Antibody side chains at the surface of a Streptomyces cupin

The site on this Streptomyces cupin posed a mixed chemical problem: its strands and loops presented charged side chains, nonpolar groups and exposed backbone close together. An antibody Fv had to cover the nonpolar surface without leaving polar groups stripped of water and partners. All effects on binding described here, and the structures behind them, were computed rather than measured.

Target: MFRLLRSTGTPSSPTGSRELCAWRGEIPAGTRAPAHTVNREEIFHLLSGELLITLEGTTHRVTAGDTVIINPGATLAVENPATEVAVSWVTTSRGLEATLADGTRVVPPWAN

Starting Fv: VH: EVTLKESGPALVKPTQTLTLTCTFSGFDMKKEPFRAGWIRQPPGKALEWLANIDHNDLKNYNPSLKNRLTISKDTSKNQVVLTMTNMDPVDTATYYCARTKSIGFDVWGQGTMVTVSS VL: DIQMTQSPSSLSASVGDRVTITCLASEHVQVYLAWYQQKPGKAPKLLIYAITNLGSGVPSRFSGSGSGTDYTLTISSLQPEDFATYYCQQTITTSWTFGGGTKVEIK

Co-folded model of the target and the binder:
């Protein structure tokens, strides 16, 4: 049985999923997020726009249709140097936490 | 314990250049990652972000003021410096320096009031 | 260029009331949202960072929530010392924009 869920454009905890989280992410033009690590595997699929993603020190240009796999513990930084918003679909397992370079733990509400 | 202190002139004439210095104590800029910023607040008004600089000398400026602002650091003196050109009476404000290591400015100076008048 | 719109611009409430302050971003800011408390004549104090994390020494009556563009600061039981102006701030882009502030007056 399939359940159709419409994208609301707002990240939220997934209803009806027990093990996985998924959300539509919007990455504003000019985004320059600090480097961090995550404790869960993330699959990041770019729907529109373009990004620069630095993964383990190597910077990749990511365009629409590309998929990025981020393993637990990998260092990740995301930039949007373009003039338009980038839109992505993100999937991870429940319990995602990010750790910033200074050791600060961040728990996104939509991944729990 | 990290503390920040702003220093500079309390009174500046119109058209002059303002130079403000932020001195860090309890923190060694040569040894630790950091990001410092300058924020101003005109009397009775909201906070306005001006500029920041990080330990790698990456600089960002408020777009509406970027032609007037220069931010720099002197790690040997544990200082961050803001220069603002062509001062005008509307620039009268309390000027704060602040530091972040992640999200949000977690350490602030007490602020220094700068009055711009003839 | 992300605009941060706070509402209300001011409010008056009694000790013990639940107070809610809203911050609306013109684009998604993800976890890169902070709240500050500023008392008259003092520098701002970091109240909440990364949406929900309490700053050092911040009482548990303060909480933050939100996602996307809509963010909320809640004071569960207002105390006399909570008379202050509150600011939100985004740090997702290179231009670290503050909200216009919300002044909380205690009756």

HC and LC mark the antibody's heavy and light chains. Numbering runs sequentially along each chain shown and follows no antibody scheme. Each design was made from the running best, initially the starting Fv, and compared with it.

Design 1. LC p.Glu27Ile with LC p.Thr94Tyr was predicted to diminish binding greatly. LC Glu27 had rested against target Pro28, and LC Thr94 against target Arg32. No reliable bound structure emerged, so the new contacts were unknown and neither edit could be singled out.

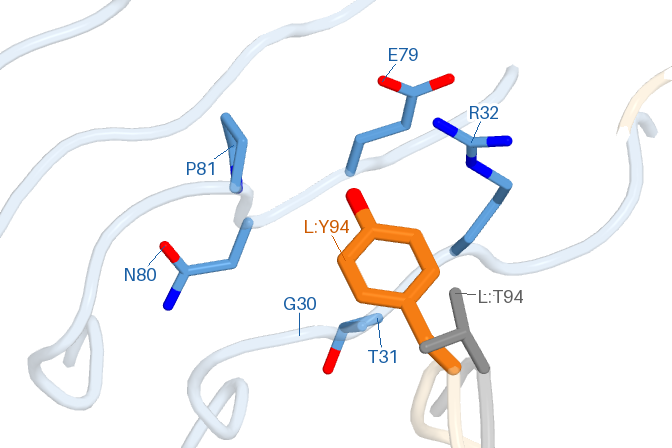
LC p.Thr94Tyr is shown with target Gly30, Thr31 and Arg32, with the old side chain gray, the new one orange and target residues blue. Here and below, any dashes link polar atoms that lie close in one sampled model; a bond that most other predictions lack is treated as absent in the text.

Design 2. With HC p.Ile103Leu and LC p.His28Asp, the modelled interaction got much weaker. HC Ile103 had touched target Leu100, while LC His28 had lain against target Glu26 and hydrogen-bonded to the backbone of target Gly9. The new complex was too uncertain to show what replaced these contacts.

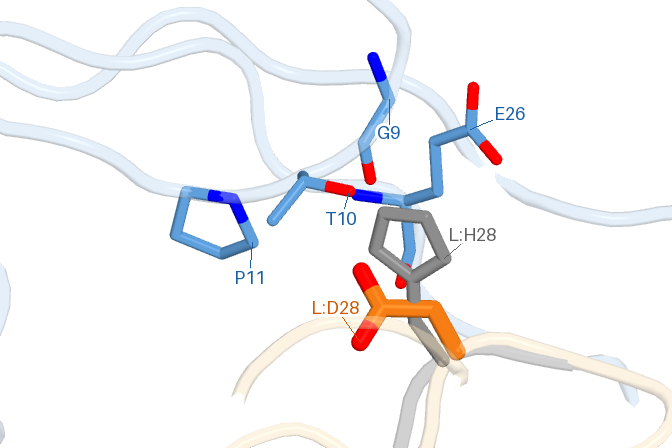
LC p.His28Asp is shown with target Gly9, Thr10, Pro11 and Glu26.

Design 3. HC p.Leu58Asp and HC p.Thr100Ile together were predicted to boost binding. In CDR-H2, leucine's contact with target Arg32 became a salt bridge from aspartate. HC position 100 had no persistent target contact before or after. Backbone hydrogen bonds also appeared from HC Ser102 to target Asp102 and from LC Thr94 to target Gly30. Charge pairing plausibly helped, although neither edit was isolated. Both entered the running best.

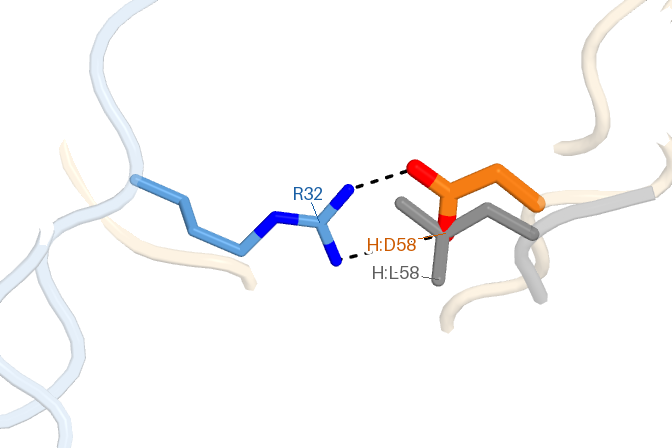
HC p.Leu58Asp is shown with target Arg32.

Design 4. LC p.His28Asp alone was predicted to destabilize the complex severely. This CDR-L1 residue stayed against target Glu26 but switched its hydrogen bond from the target backbone at Gly9 to that at Glu26. LC Ser67 also lost its hold on target Pro11. Placing one carboxylate near another was probably unfavorable, which could also account for design 2.

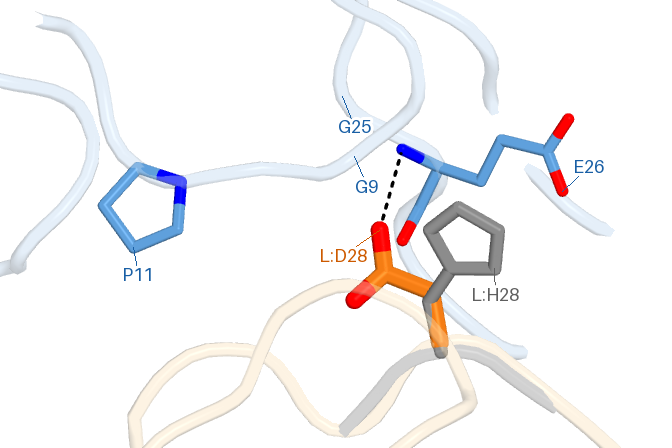
LC p.His28Asp appears with target Gly9, Pro11, Gly25 and Glu26.

Design 5. LC p.Ala50Ile was predicted to be damaging. Either side chain at this CDR-L2 position met target Val106, but with isoleucine, HC Lys101 lost its contact with target Asp102 and HC Ser102 its backbone hydrogen bond there. The added bulk may have shifted the target against CDR-H3.

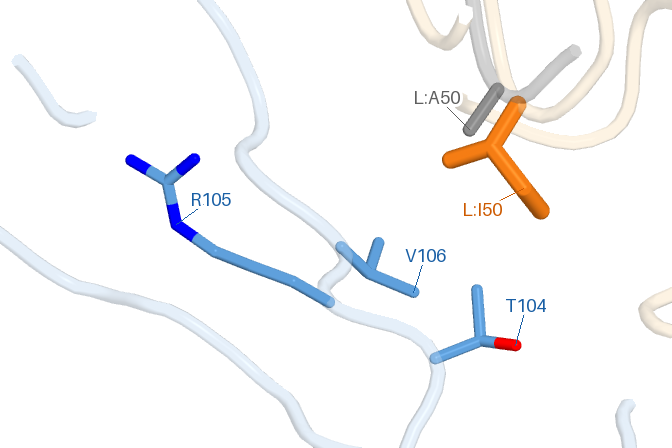
LC p.Ala50Ile is drawn with target Thr104, Arg105 and Val106.

Design 6. HC p.Ser102Lys with LC p.Val31Thr made the modelled interaction far weaker. Lysine kept the backbone bond to target Asp102 but lost serine's side-chain hydrogen bonds to target Asp102 and Thr104. LC Thr31 still met target Val106, Pro108 and Trp110, a nonpolar patch probably ill suited to its hydroxyl. LC contacts with target Pro11, Arg105 and Pro109 also disappeared. Either edit could have been responsible.

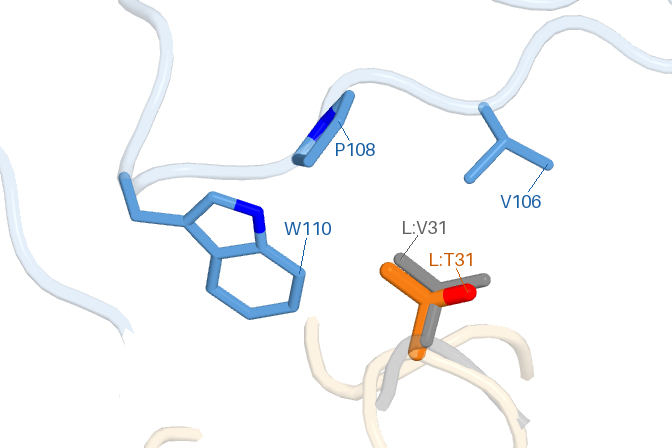
LC p.Val31Thr is shown with target Val106, Pro108 and Trp110.

Design 7. LC p.Tyr32Ala plus LC p.Asn53Gln was predicted to be tolerated, leaving binding about level. Alanine gave up the ring's contacts with target Ala33 and Pro34. The longer glutamine kept the hydrogen bond to the target backbone at Arg105, added one at Val107, and lay against target Val106 and Val107. Loss and gain may have cancelled, and neither edit was kept.

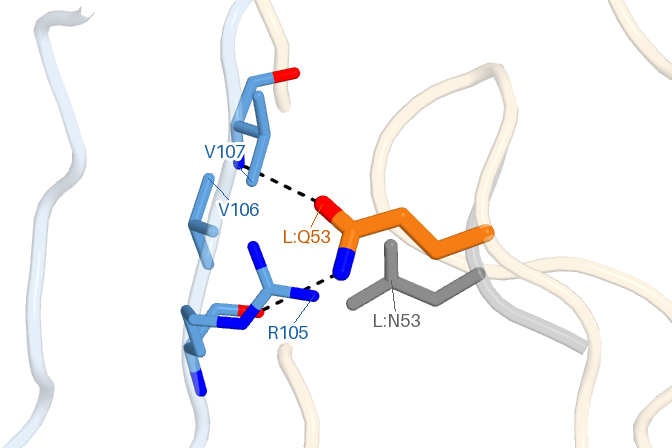
LC p.Asn53Gln appears with target Arg105, Val106 and Val107.

Design 8. HC p.Asn60Asp was predicted to stabilize the complex, and it joined the running best. A hydrogen bond from CDR-H2 to target Arg32 became a salt bridge. Meanwhile HC Asp58 lost its own bridge, and the positive HC Arg35 came close to target Arg32. A gain despite these costs suggested that HC position 60 was well placed for a negative charge.

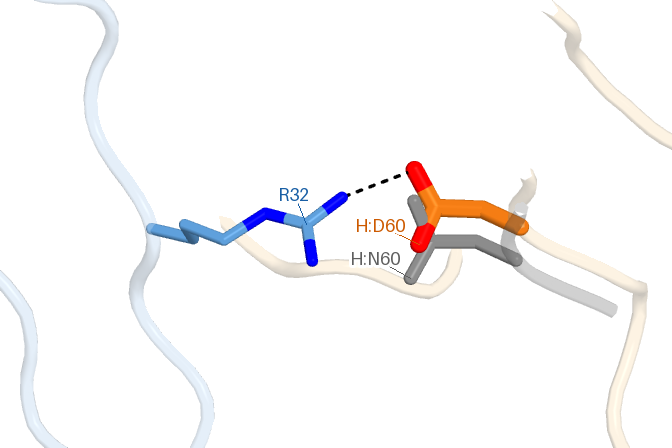
HC p.Asn60Asp is drawn with target Arg32.

Design 9. LC p.Val31Ile was predicted to diminish binding. Isoleucine touched target Val106, Pro108 and Trp110 just as valine had, so the contacts did not explain the result. Perhaps the patch left little room for another carbon.

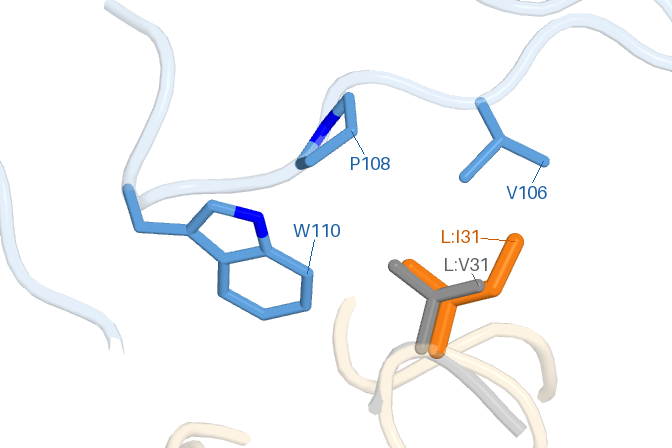
LC p.Val31Ile is shown with target Val106, Pro108 and Trp110.

Design 10. HC p.Ile103Asn with LC p.Asn53Arg was predicted to be highly damaging. HC residue 103 left target Leu100 for target Pro34, offering a polar amide to a nonpolar ring. LC Arg53 only grazed target Arg105 and Val107, without asparagine's hydrogen bond, and LC Ser67 no longer nestled against target Pro11. Both edits may have contributed.

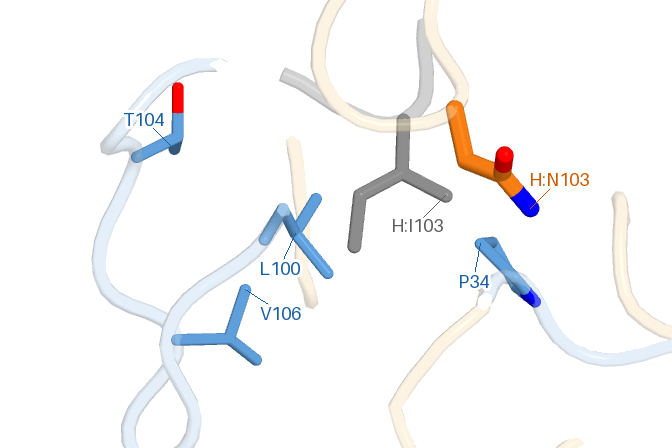
HC p.Ile103Asn appears with target Pro34, Leu100, Thr104 and Val106.

Design 11. With HC p.Ile103Leu and LC p.Thr52Asn, the modelled interaction got stronger. Leucine, which branches farther from the backbone than isoleucine, kept target Leu100 and also reached target Pro34. LC residue 52 went from brushing target Val107 and Pro109 to brushing only the latter, and LC Asn53 lost its bond to target Arg105. Broader nonpolar contact was a likely explanation, though the edits were not separated. Both were carried forward.

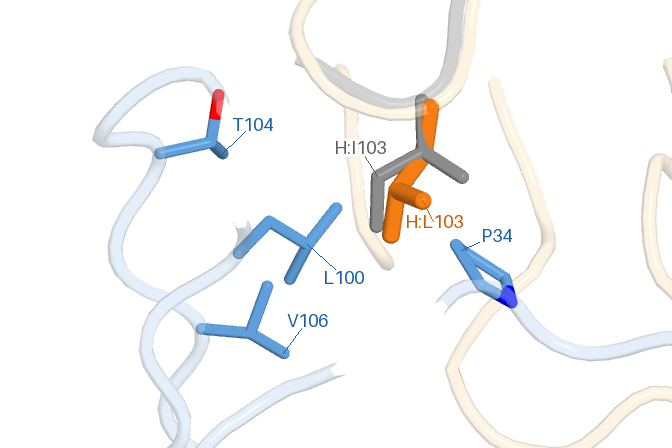
HC p.Ile103Leu is drawn with target Pro34, Leu100, Thr104 and Val106.

Design 12. LC p.Tyr32Phe and LC p.Thr94Met left predicted binding essentially unchanged and were not kept. Phenylalanine still covered target Ala33 and Pro34, suggesting that tyrosine's hydroxyl mattered little. In CDR-L3, methionine preserved the contact with target Arg32 and the backbone bond to target Gly30, and now also leaned on that glycine.

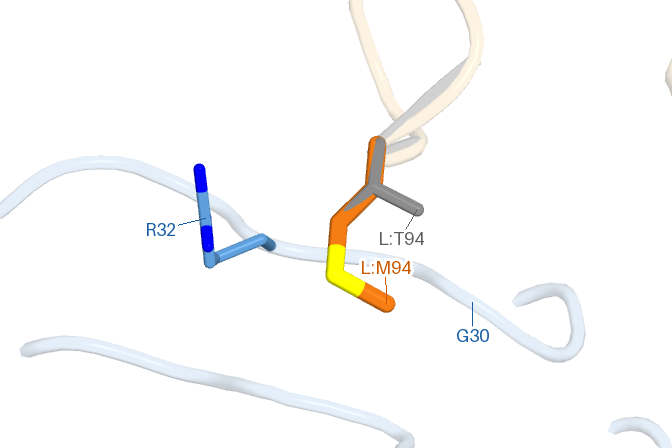
LC p.Thr94Met is shown with target Gly30 and Arg32.

Design 13. HC p.Leu103Trp with LC p.His28Ala was predicted to destabilize the complex greatly. Tryptophan reached target Val106 as well as Pro34 and Leu100, but HC Ser102 lost its backbone bond to target Thr104. LC Ala28 only skimmed target Glu26 and Pro28, whereas histidine had rested on the glutamate. Crowding, loss of the histidine ring, or both could have outweighed the added contact.

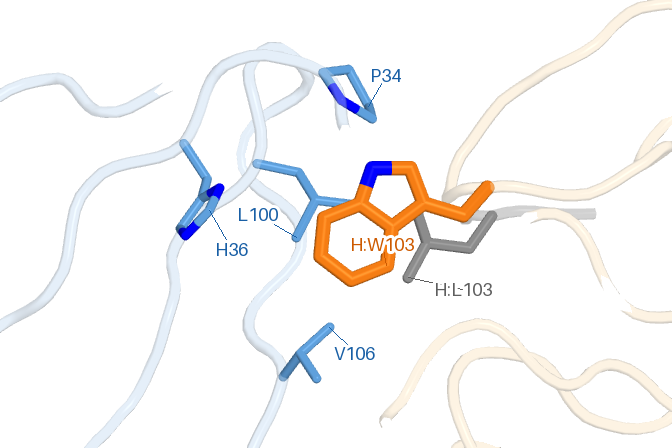
HC p.Leu103Trp appears with target Pro34, His36, Leu100 and Val106.

Design 14. HC p.Ser102Thr and LC p.Tyr49Arg were predicted to diminish binding sharply. Threonine touched target Leu100 and hydrogen-bonded to target Asp102, but lost serine's backbone bonds and its hold on target Thr104. In the LC framework, arginine replaced tyrosine's packing against that threonine with a hydrogen bond and formed a salt bridge with target Asp102. The new charge pair apparently could not repay these losses.

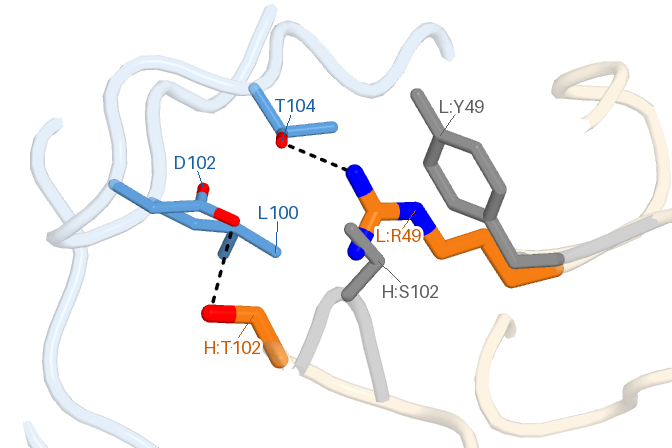
HC p.Ser102Thr and LC p.Tyr49Arg are shown with target Leu100, Asp102 and Thr104, with the old binder laid onto the new pose.

Design 15. After LC p.Glu27Asp and LC p.Thr93Asn, the modelled interaction became much weaker. The two positions kept their respective contacts with target Pro28 and Gly30, and LC His28 gained a hydrogen bond to target Glu26. However, LC Asp27 put its negative charge close to that same glutamate. Repulsion was a plausible cause, though the asparagine could not be excluded.

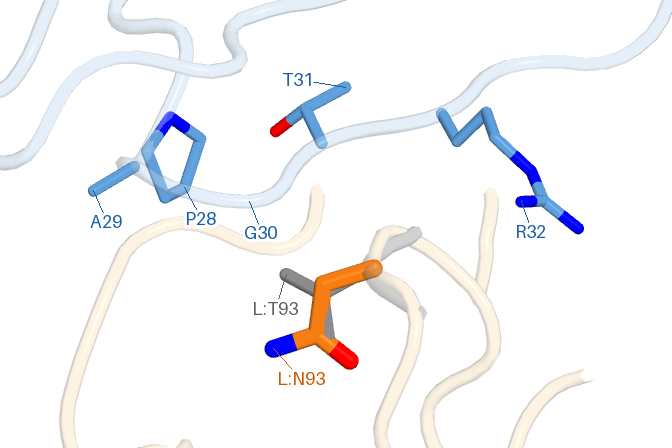
LC p.Thr93Asn is drawn with target Pro28 through Arg32.

Design 16. HC p.Lys101Arg with LC p.Asn52Ser was predicted to be tolerated, without a clear gain. Arginine stayed against target Asp102 and added a hydrogen bond to its backbone, while serine gave up a marginal contact with target Pro109. Neither edit was retained.

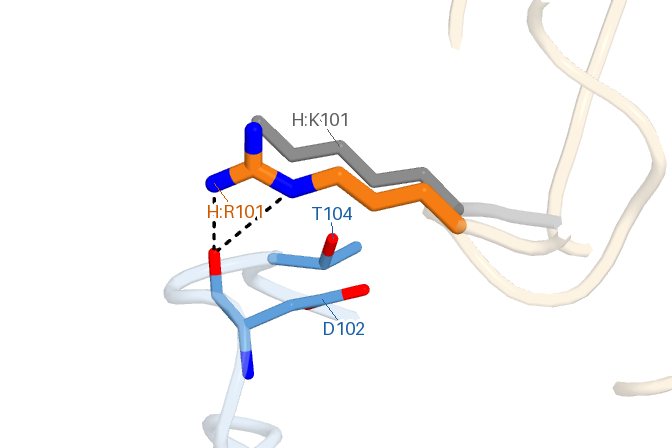
HC p.Lys101Arg appears with target Asp102 and Thr104.

The overall best was design 11, carrying HC p.Leu58Asp, p.Asn60Asp, p.Thr100Ile and p.Ile103Leu, together with LC p.Thr52Asn. It was predicted to bind far better than the starting Fv, and its interface was modelled with confidence.

Final Fv: VH: EVTLKESGPALVKPTQTLTLTCTFSGFDMKKEPFRAGWIRQPPGKALEWLANIDHNDDKDYNPSLKNRLTISKDTSKNQVVLTMTNMDPVDTATYYCARIKSLGFDVWGQGTMVTVSS VL: DIQMTQSPSSLSASVGDRVTITCLASEHVQVYLAWYQQKPGKAPKLLIYAINNLGSGVPSRFSGSGSGTDYTLTISSLQPEDFATYYCQQTITTSWTFGGGTKVEIK

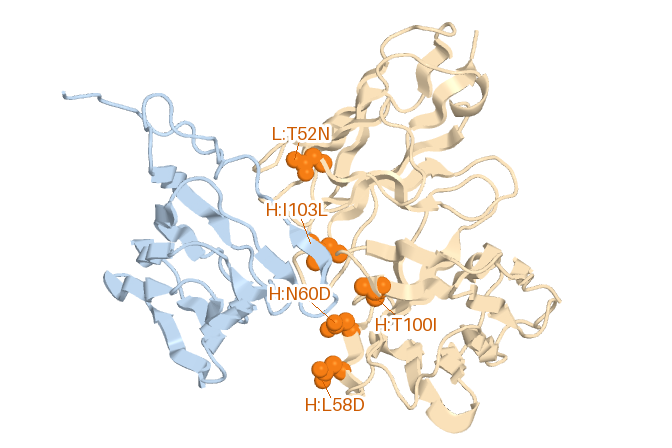
The whole final complex is shown with the target pale blue, the binder pale orange and side chains that differ from the start as orange spheres.

On the heavy chain, the predictions favored aspartate at HC 60 opposite target Arg32. Paired edits also pointed to a medium-sized nonpolar residue at HC 103, spanning target Pro34 and Leu100, and a small hydrogen-bonding serine at HC 102 beside target Asp102 and Thr104.

On the light chain, they favored valine at LC 31 against target Val106, Pro108 and Trp110, alanine at LC 50, and histidine at LC 28 beside target Glu26. Aromatic rings at LC 32 and LC 49 covered target Pro34 and Thr104 respectively, though neither was varied alone, and LC Ile92 and Thr94 paired with the target's backbone. The predictions argued against aspartate near target Glu26 and extra bulk at LC 31 or LC 50. Less certainly, they disfavored polar groups at LC 31 or HC 103, and new contacts gained at the expense of the backbone hydrogen bonds of HC Ser102.